# A nanobody interface on a MoaD/ThiS family protein

The target is a MoaD/ThiS family protein from Belliella, or possibly one domain of it.

Target sequence: MKLIVKVFGRISEEIGESEFMIERSDNIASLKGEINAVYPQLKDLKFAIAVNKKLSTDSDKIPEGAEIALLPPFSGG

Starting nanobody (VHH) sequence: QVQLVESGGGLVQAGGSLRLSCAASGSVSGTYAMGWYRQAPGKQRDFLAVIAPEGSTAYADSVKGRFTISRDNAKNTAYLQMNSLKVEDTAVYYCAAFNLDYPGGEYWGQGTQVTVSS

Structure prediction before any mutation:
């Protein structure tokens, strides 16, 4: 089951798109791994992830049909 | 569509505090995440903090414990309380809003200067 991922800021600039589809992972940590596999240029960027409009942590589970947003990356921190 | 106006910047002594405000106007819905970023001369723009519509937050490690983001949804305004300021915090501070319902829906303010003197 694929999810739509919305992207903003430098993330969008790096991949050349404002959204993409990706297979649903069980949790945020696994989703980050899948994103890095599809878009290796994001590997060194840390970004905040919202799931259904709530900011998430790596252990948070991802419901079926969730809306995902990647908010512009952290740096220096 | 959406316009963001930052305020509260200025000159402050090291160790001091400032509170930045970012008022959003125009066609604003309750689905925007709001965030604060900064850019020092010759450097890339740095993420500082972001707050979701329901109030969950995330912070850059460099400012965690010193900076607090908050929002007033009735006023469509985000705030950044900056404590224990250091000379390294000198930068132009930018507010951003991200429409979580619409890909590519992002807006940026023009920035407000914060200068921390030793």
């Amino acid at each position: 089951m694929k999810l739509i991922v919305k992207v903003f800021g430098r993330i969008s600039e790096e991949i050349g798109e404002s959204e993409f589809m990706i297979e649903r992972s069980d949790n945020i940590a696994s989703l980050k791994g899948e994103i890095n596999a599809v878009y290796p240029q994001l590997k060194d960027l840390k970004f905040a992830i919202a799931v259904n409009k709530k900011l998430s942590t790596d252990s948070d589970k991802i419901p079926e049909g969730a809306e995902i947003a990647l908010l512009p990356p952290f740096s220096g921190g | 569509q959406v316009q963001l106006v930052e305020s509260g910047g200025g000159l402050v002594q090291a160790g001091g505090s400032l509170r930045l405000s970012c008022a959003a106007s125009g066609s604003v819905s309750g689905t925007y995440a709001m965030g604060w970023y900064r850019q020092a001369p010759g450097k890339q723009r740095d993420f500082l903090a972001v707050i979701a519509p329901e109030g969950s937050t995330a912070y850059a490690d460099s400012v965690k414990g010193r900076f607090t983001i908050s929002r007033d949804n009735a006023k469509n305004t985000a705030y950044l309380q900056m404590n224990s300021l250091k000379v390294e915090d000198t930068a132009v501070y930018y507010c951003a809003a991200f429409n979580l319902d619409y890909p590519g829906g992002e807006y940026w303010g023009q920035g407000t200067q914060v200068t921390v003197s030793s």

Residues are numbered sequentially along each chain. The target site combines a hydrophobic surface (F8, L55, L71, P72 and F74) with charged and polar residues, including K6, R10, S18, K53, K54 and E67.

In the starting binder, CDR3 places F98 against target F8, L71 and P72, while L100 and D101 meet target K53. CDR2 covers target K54 and L55, and the framework reaches R10, P72, F74 and S75. All structures and binding outcomes described here come from computation rather than experiment.

## CDR2 and the neighbouring loops

Trial 1 introduces A52E and G105E, and the predicted hold on the target is far looser. Beforehand, binder A52 rests against target L55, and G105 grazes target F8. The variant cannot be placed reliably, so its contacts are unknown. A charge beside a hydrophobic residue may be costly, but the two mutations are not separated here. The starting design remains the running best.

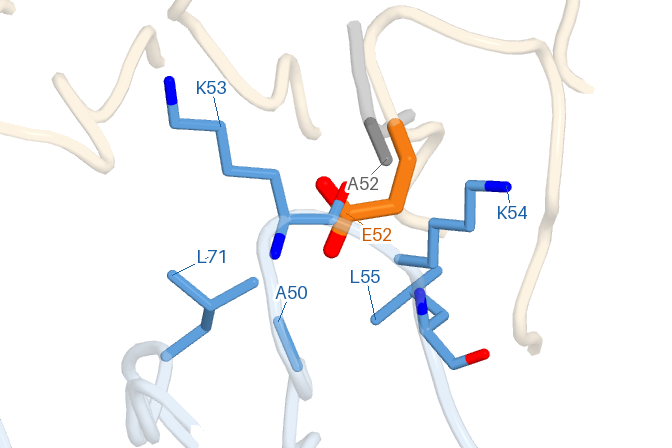
A52E near target K53, K54, L55 and L71, with the old side chain gray, the new one orange and target residues blue. Throughout, dashed lines are the polar contacts of just the one model drawn; the text counts only contacts that most of the models share.

With A33G and Y59S, in trial 2, binding would probably be compromised. Binder A33 and Y59 lightly touch target L71 and F74, respectively, and neither smaller replacement keeps a steady contact. Binder V50 also leaves target L55. New framework contacts with target P72 and G77 apparently fail to offset the thinner hydrophobic cover, and the pair is dropped.

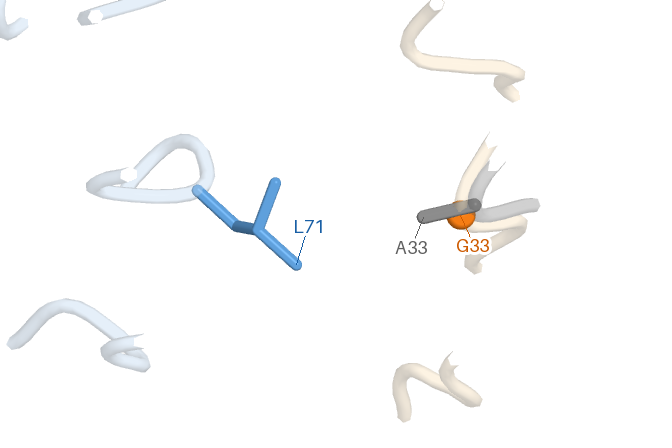
A33G beside target L71.

## CDR3 and the surface around target K53

Relative to the running best, Y102N and P103S in trial 3 make a better predicted binder. Binder N102 brushes target K6 and F8 as the tyrosine did, while S103 keeps the proline's contacts with target K6 and S18 but not E19. Elsewhere, binder P53 gains contact with target K53, and D46 hydrogen-bonds to the backbone of target S75. Removing a rigid proline may let CDR3 settle more comfortably, although either mutation could be responsible. Both are carried forward.

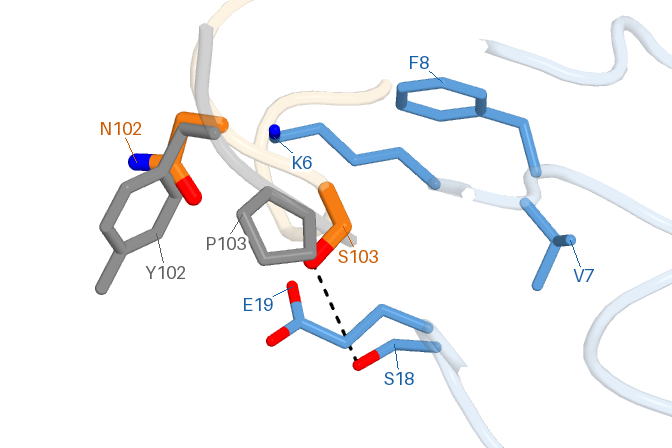
P103S and Y102N with target K6, F8, S18 and E19.

Trial 4 makes L100T and S103H, and the modelled hold becomes much looser. Binder residue 100 shifts from target K53 to A69, and H103 retains only a glancing contact with target K6. Binder V50 also loses target L55 and L71. Threonine may be too short to cover the lysine's aliphatic stem, or histidine too bulky for the serine's place. Neither is kept.

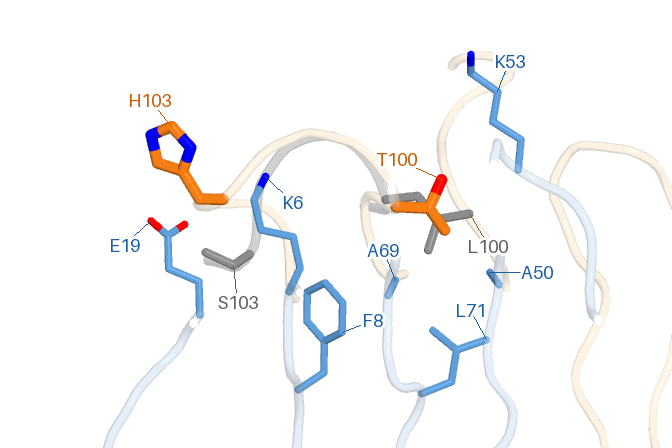
L100T and S103H with target K6, F8, K53 and A69.

If A52M and D101E were made, as in trial 5, binding would probably weaken. Binder M52 reaches target K53 and L71 as well as L55, and E101 preserves the salt bridge to K53. However, binder T31 loses target K53 and V50 loses target L55. The longer side chains may gain their contacts by displacing their neighbours, and the running best stands.

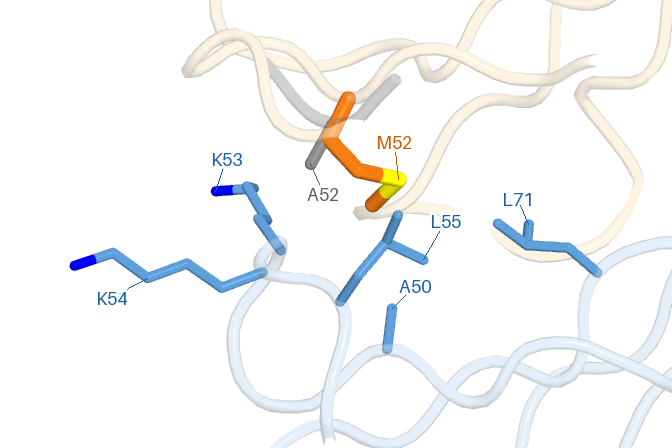
A52M among target K53, K54, L55 and L71.

Compared with the running best, Y59L and L100Y in trial 6 give a far poorer predicted binder. The original residues touch target F74 lightly and pack against target K53, respectively, but the variant has no dependable pose. An aromatic ring may fit badly in the space that binder L100 occupies, though Y59L could contribute. Both are discarded.

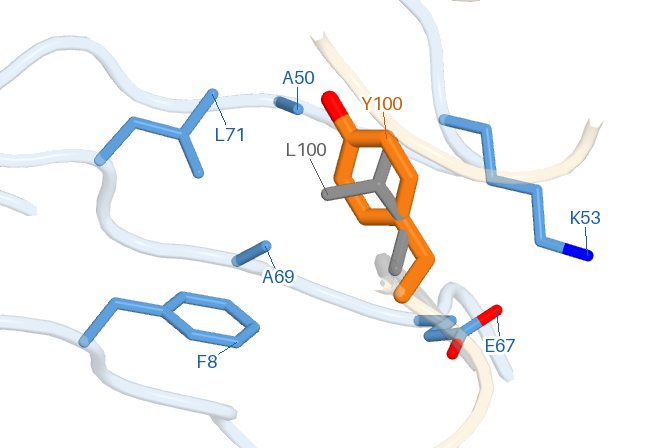
L100Y near target F8, K53, E67 and L71.

## The hydrophobic centre and its rim

Trial 7 combines S56G and F98Y, leaving the predicted hold neither tighter nor looser. Binder Y98 covers target F8, L71 and P72 as phenylalanine does, suggesting room for the hydroxyl. G56 loses the hydrogen bond to the backbone of target L55, and binder V50 loses its packing. New contacts, including a backbone hydrogen bond between binder E54 and target K53, may compensate. The running best is unchanged.

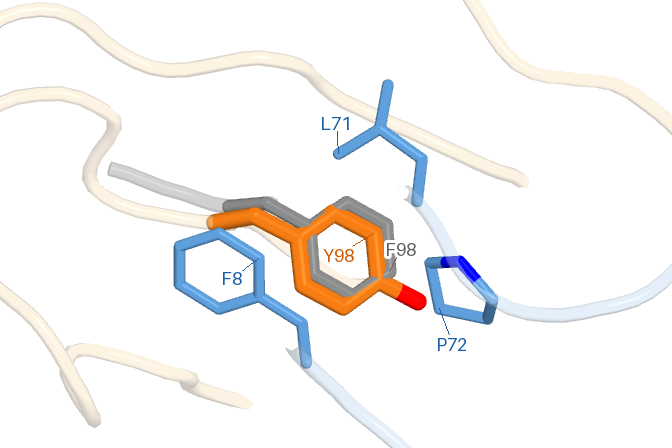
F98Y against target F8, L71 and P72.

With T31I and E54W, in trial 8, binding would probably be severely compromised. Binder T31 and E54 originally lie against target K53 and K54, and no reliable placement emerges after mutation. Larger, more hydrophobic side chains may suit this positively charged rim less well than polar or acidic ones. The pair is set aside.

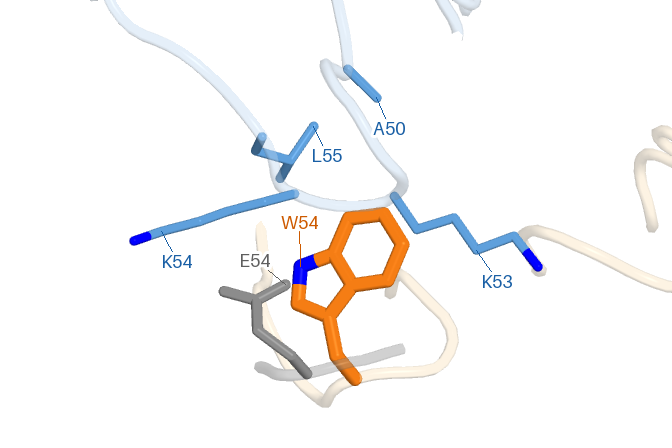
E54W near target K53, K54 and L55.

Against the running best, G104H and G105E in trial 9 yield a better predicted binder. Binder H104 just reaches target S18, where glycine had no steady contact, and E105 grazes target F8 as its predecessor did. Binder S103 now also packs against F8. Replacing flexible glycines may steady the loop, since the new side chains themselves touch little. Both are carried forward. Because G105E is tolerated here, A52E becomes the likelier cause of the loss in trial 1, although the surrounding loop differs.

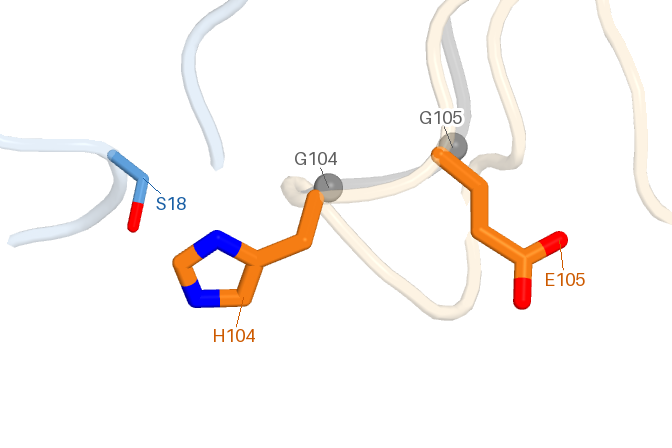
G105E and G104H with target S18.

Trial 10 introduces Y59F and L100A, and the computed hold is far looser. Binder Y59 previously skims target F74 and L100 lies along target K53, but the variant's position is too uncertain to assign contacts. Alanine removes most of the leucine's packing surface, plausibly a greater disturbance than removing the tyrosine's hydroxyl. Neither mutation is retained.

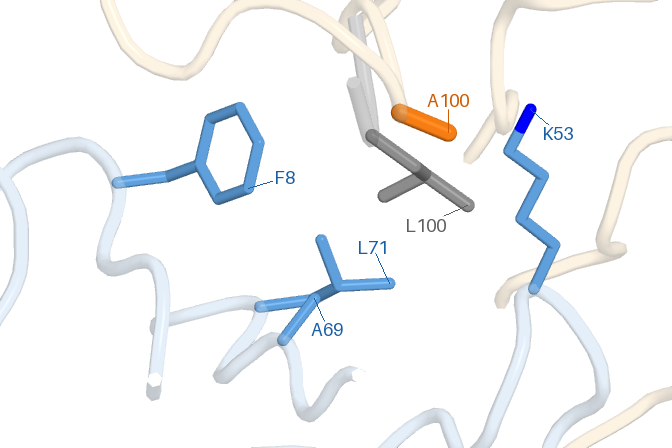
L100A with target F8, K53, A69 and L71.

If P53Y and A58I were made, as in trial 11, binding would probably stay about the same. Binder I58 turns light contacts with target A48 and L55 into fuller packing, whereas Y53 gives up the proline's contact with target K53. The gain and loss may cancel, and the pair is not adopted.

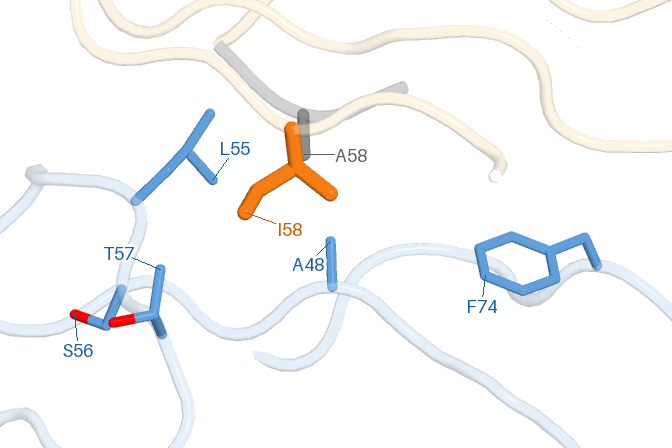
A58I beside target A48, L55 and F74.

## The loops facing target K6 and K53

Relative to the running best, N99R and S103G in trial 12 make a poorer predicted binder. Binder N99 originally grazes target F8, while S103 packs against target K6, F8 and S18 and hydrogen-bonds to the side chain and backbone of S18. Both replacements instead bond to K6 through their backbones, and binder D101 loses its salt bridge to target K53. The loop appears to adopt a less favourable arrangement, so the running best stays.

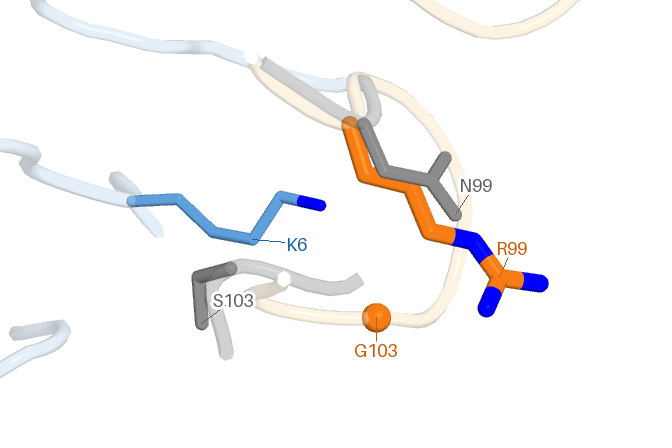
S103G and N99R near target K6, with the old binder laid onto the new pose.

Trial 13 pairs G30S with Y59F, and the expected hold is essentially unchanged. Binder residue 30 still only brushes target K53, and F59 loses the tyrosine's marginal contact with target F74. Neither is kept, but the tolerance of Y59F here points to L100A as the main liability in trial 10.

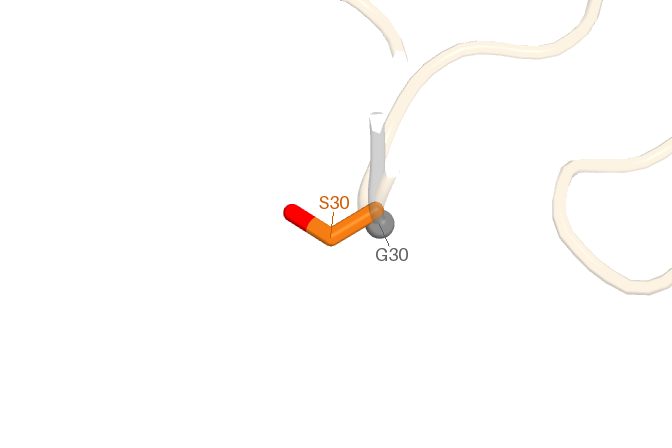
G30S, with no target residue close enough to be drawn.

With L100E and H104Q, in trial 14, binding would probably be greatly weakened. Binder E100 still meets target K53, adds contact with A69 and forms a backbone hydrogen bond to K6. Q104 hydrogen-bonds to target S18, which histidine only grazed. These contacts do not explain the loss, although partly burying a carboxylate in place of leucine could be costly. Both mutations are dropped.

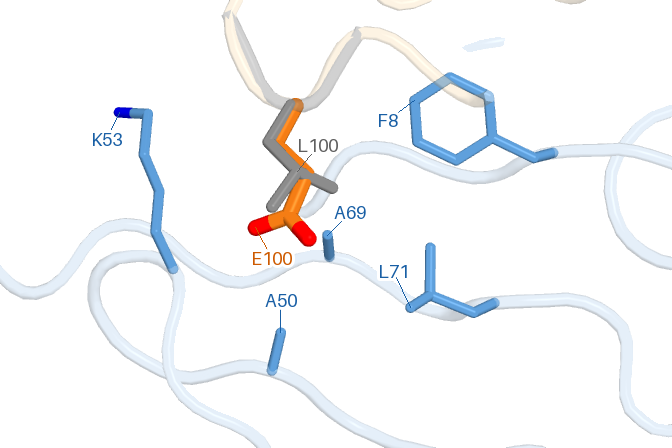
L100E among target F8, K53, A69 and L71.

Compared with the running best, F98L and N102S in trial 15 give a poorer predicted binder. Binder L98 still contacts target F8, L71 and P72, and residue 102 remains at the fringe of target K6 and F8. Binder W108 gains target P72, while S103 loses target F8. Leucine may fill this surface less fully than an aromatic ring, though N102S cannot be excluded. The pair is not kept.

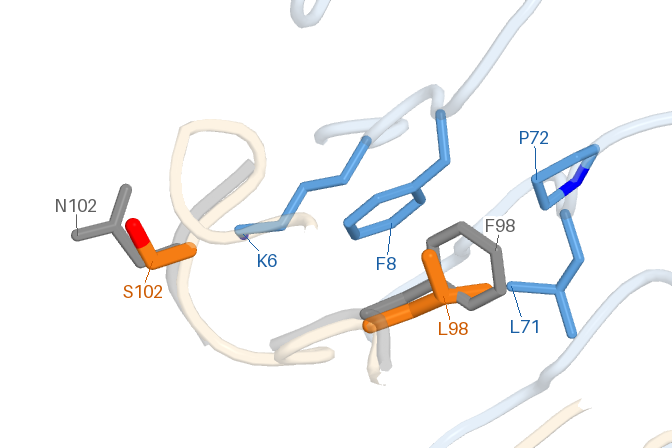
F98L and N102S with target K6, F8, L71 and P72.

Trial 16 introduces S56Y and S103Y, and the predicted hold is much looser. The binder's serines hydrogen-bond to the backbone of target L55 and to target S18, respectively, whereas the variant has no trustworthy pose. Tyrosine may be too large for one or both of these close approaches. Neither mutation is adopted.

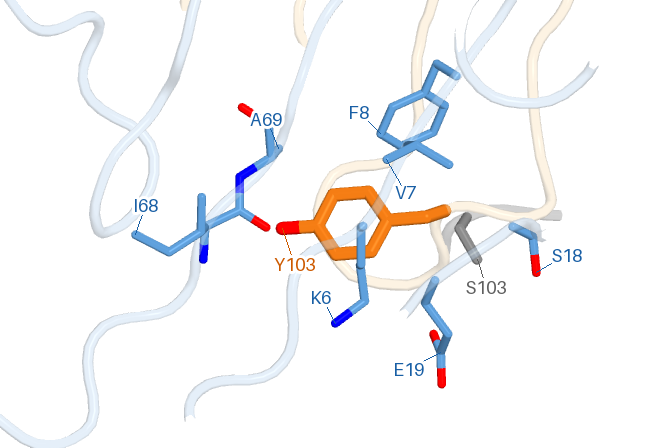
S103Y near target K6, F8, S18 and E19, with the variant laid onto the earlier design's pose.

## The interface as a whole

The best design overall comes from trial 9 and carries Y102N, P103S, G104H and G105E. It is predicted to bind far better than the start, with moderate confidence in the modelled interface.

Final sequence: QVQLVESGGGLVQAGGSLRLSCAASGSVSGTYAMGWYRQAPGKQRDFLAVIAPEGSTAYADSVKGRFTISRDNAKNTAYLQMNSLKVEDTAVYYCAAFNLDNSHEEYWGQGTQVTVSS

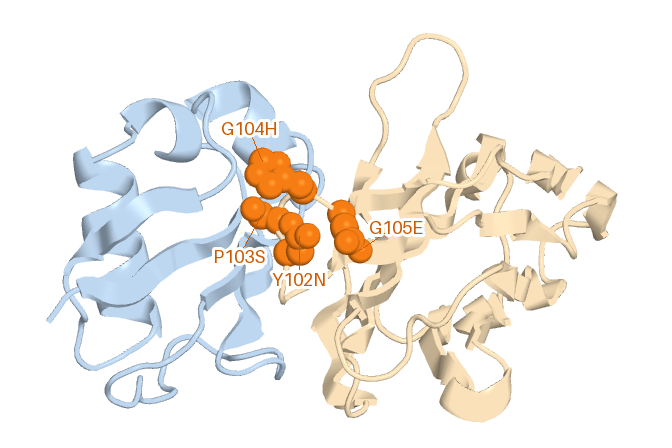
The final complex, with the target pale blue, the binder pale orange and side chains that differ from the start as orange spheres.

The predictions favor an aromatic residue at binder position 98 over target F8, L71 and P72, with L100 and an acidic residue at 101 against target K53. They also favor serine at 103 beside target S18, accompanied by N102, H104 and E105. In CDR2, compact V50 and A52 suit target L55, while polar T31 and E54 suit the lysine rim. Framework Y37, Q44 and F47 contact target P72, R10 and F74, but alternatives there are untested.

Because the mutations come in pairs, these preferences remain inferences. The clearest is to preserve binder L100, since every replacement tried accompanies a large predicted loss. The predictions also discourage bulk or charge at binder position 52, large hydrophobic residues against the target's lysine rim, and either glycine or a bulky ring at binder position 103.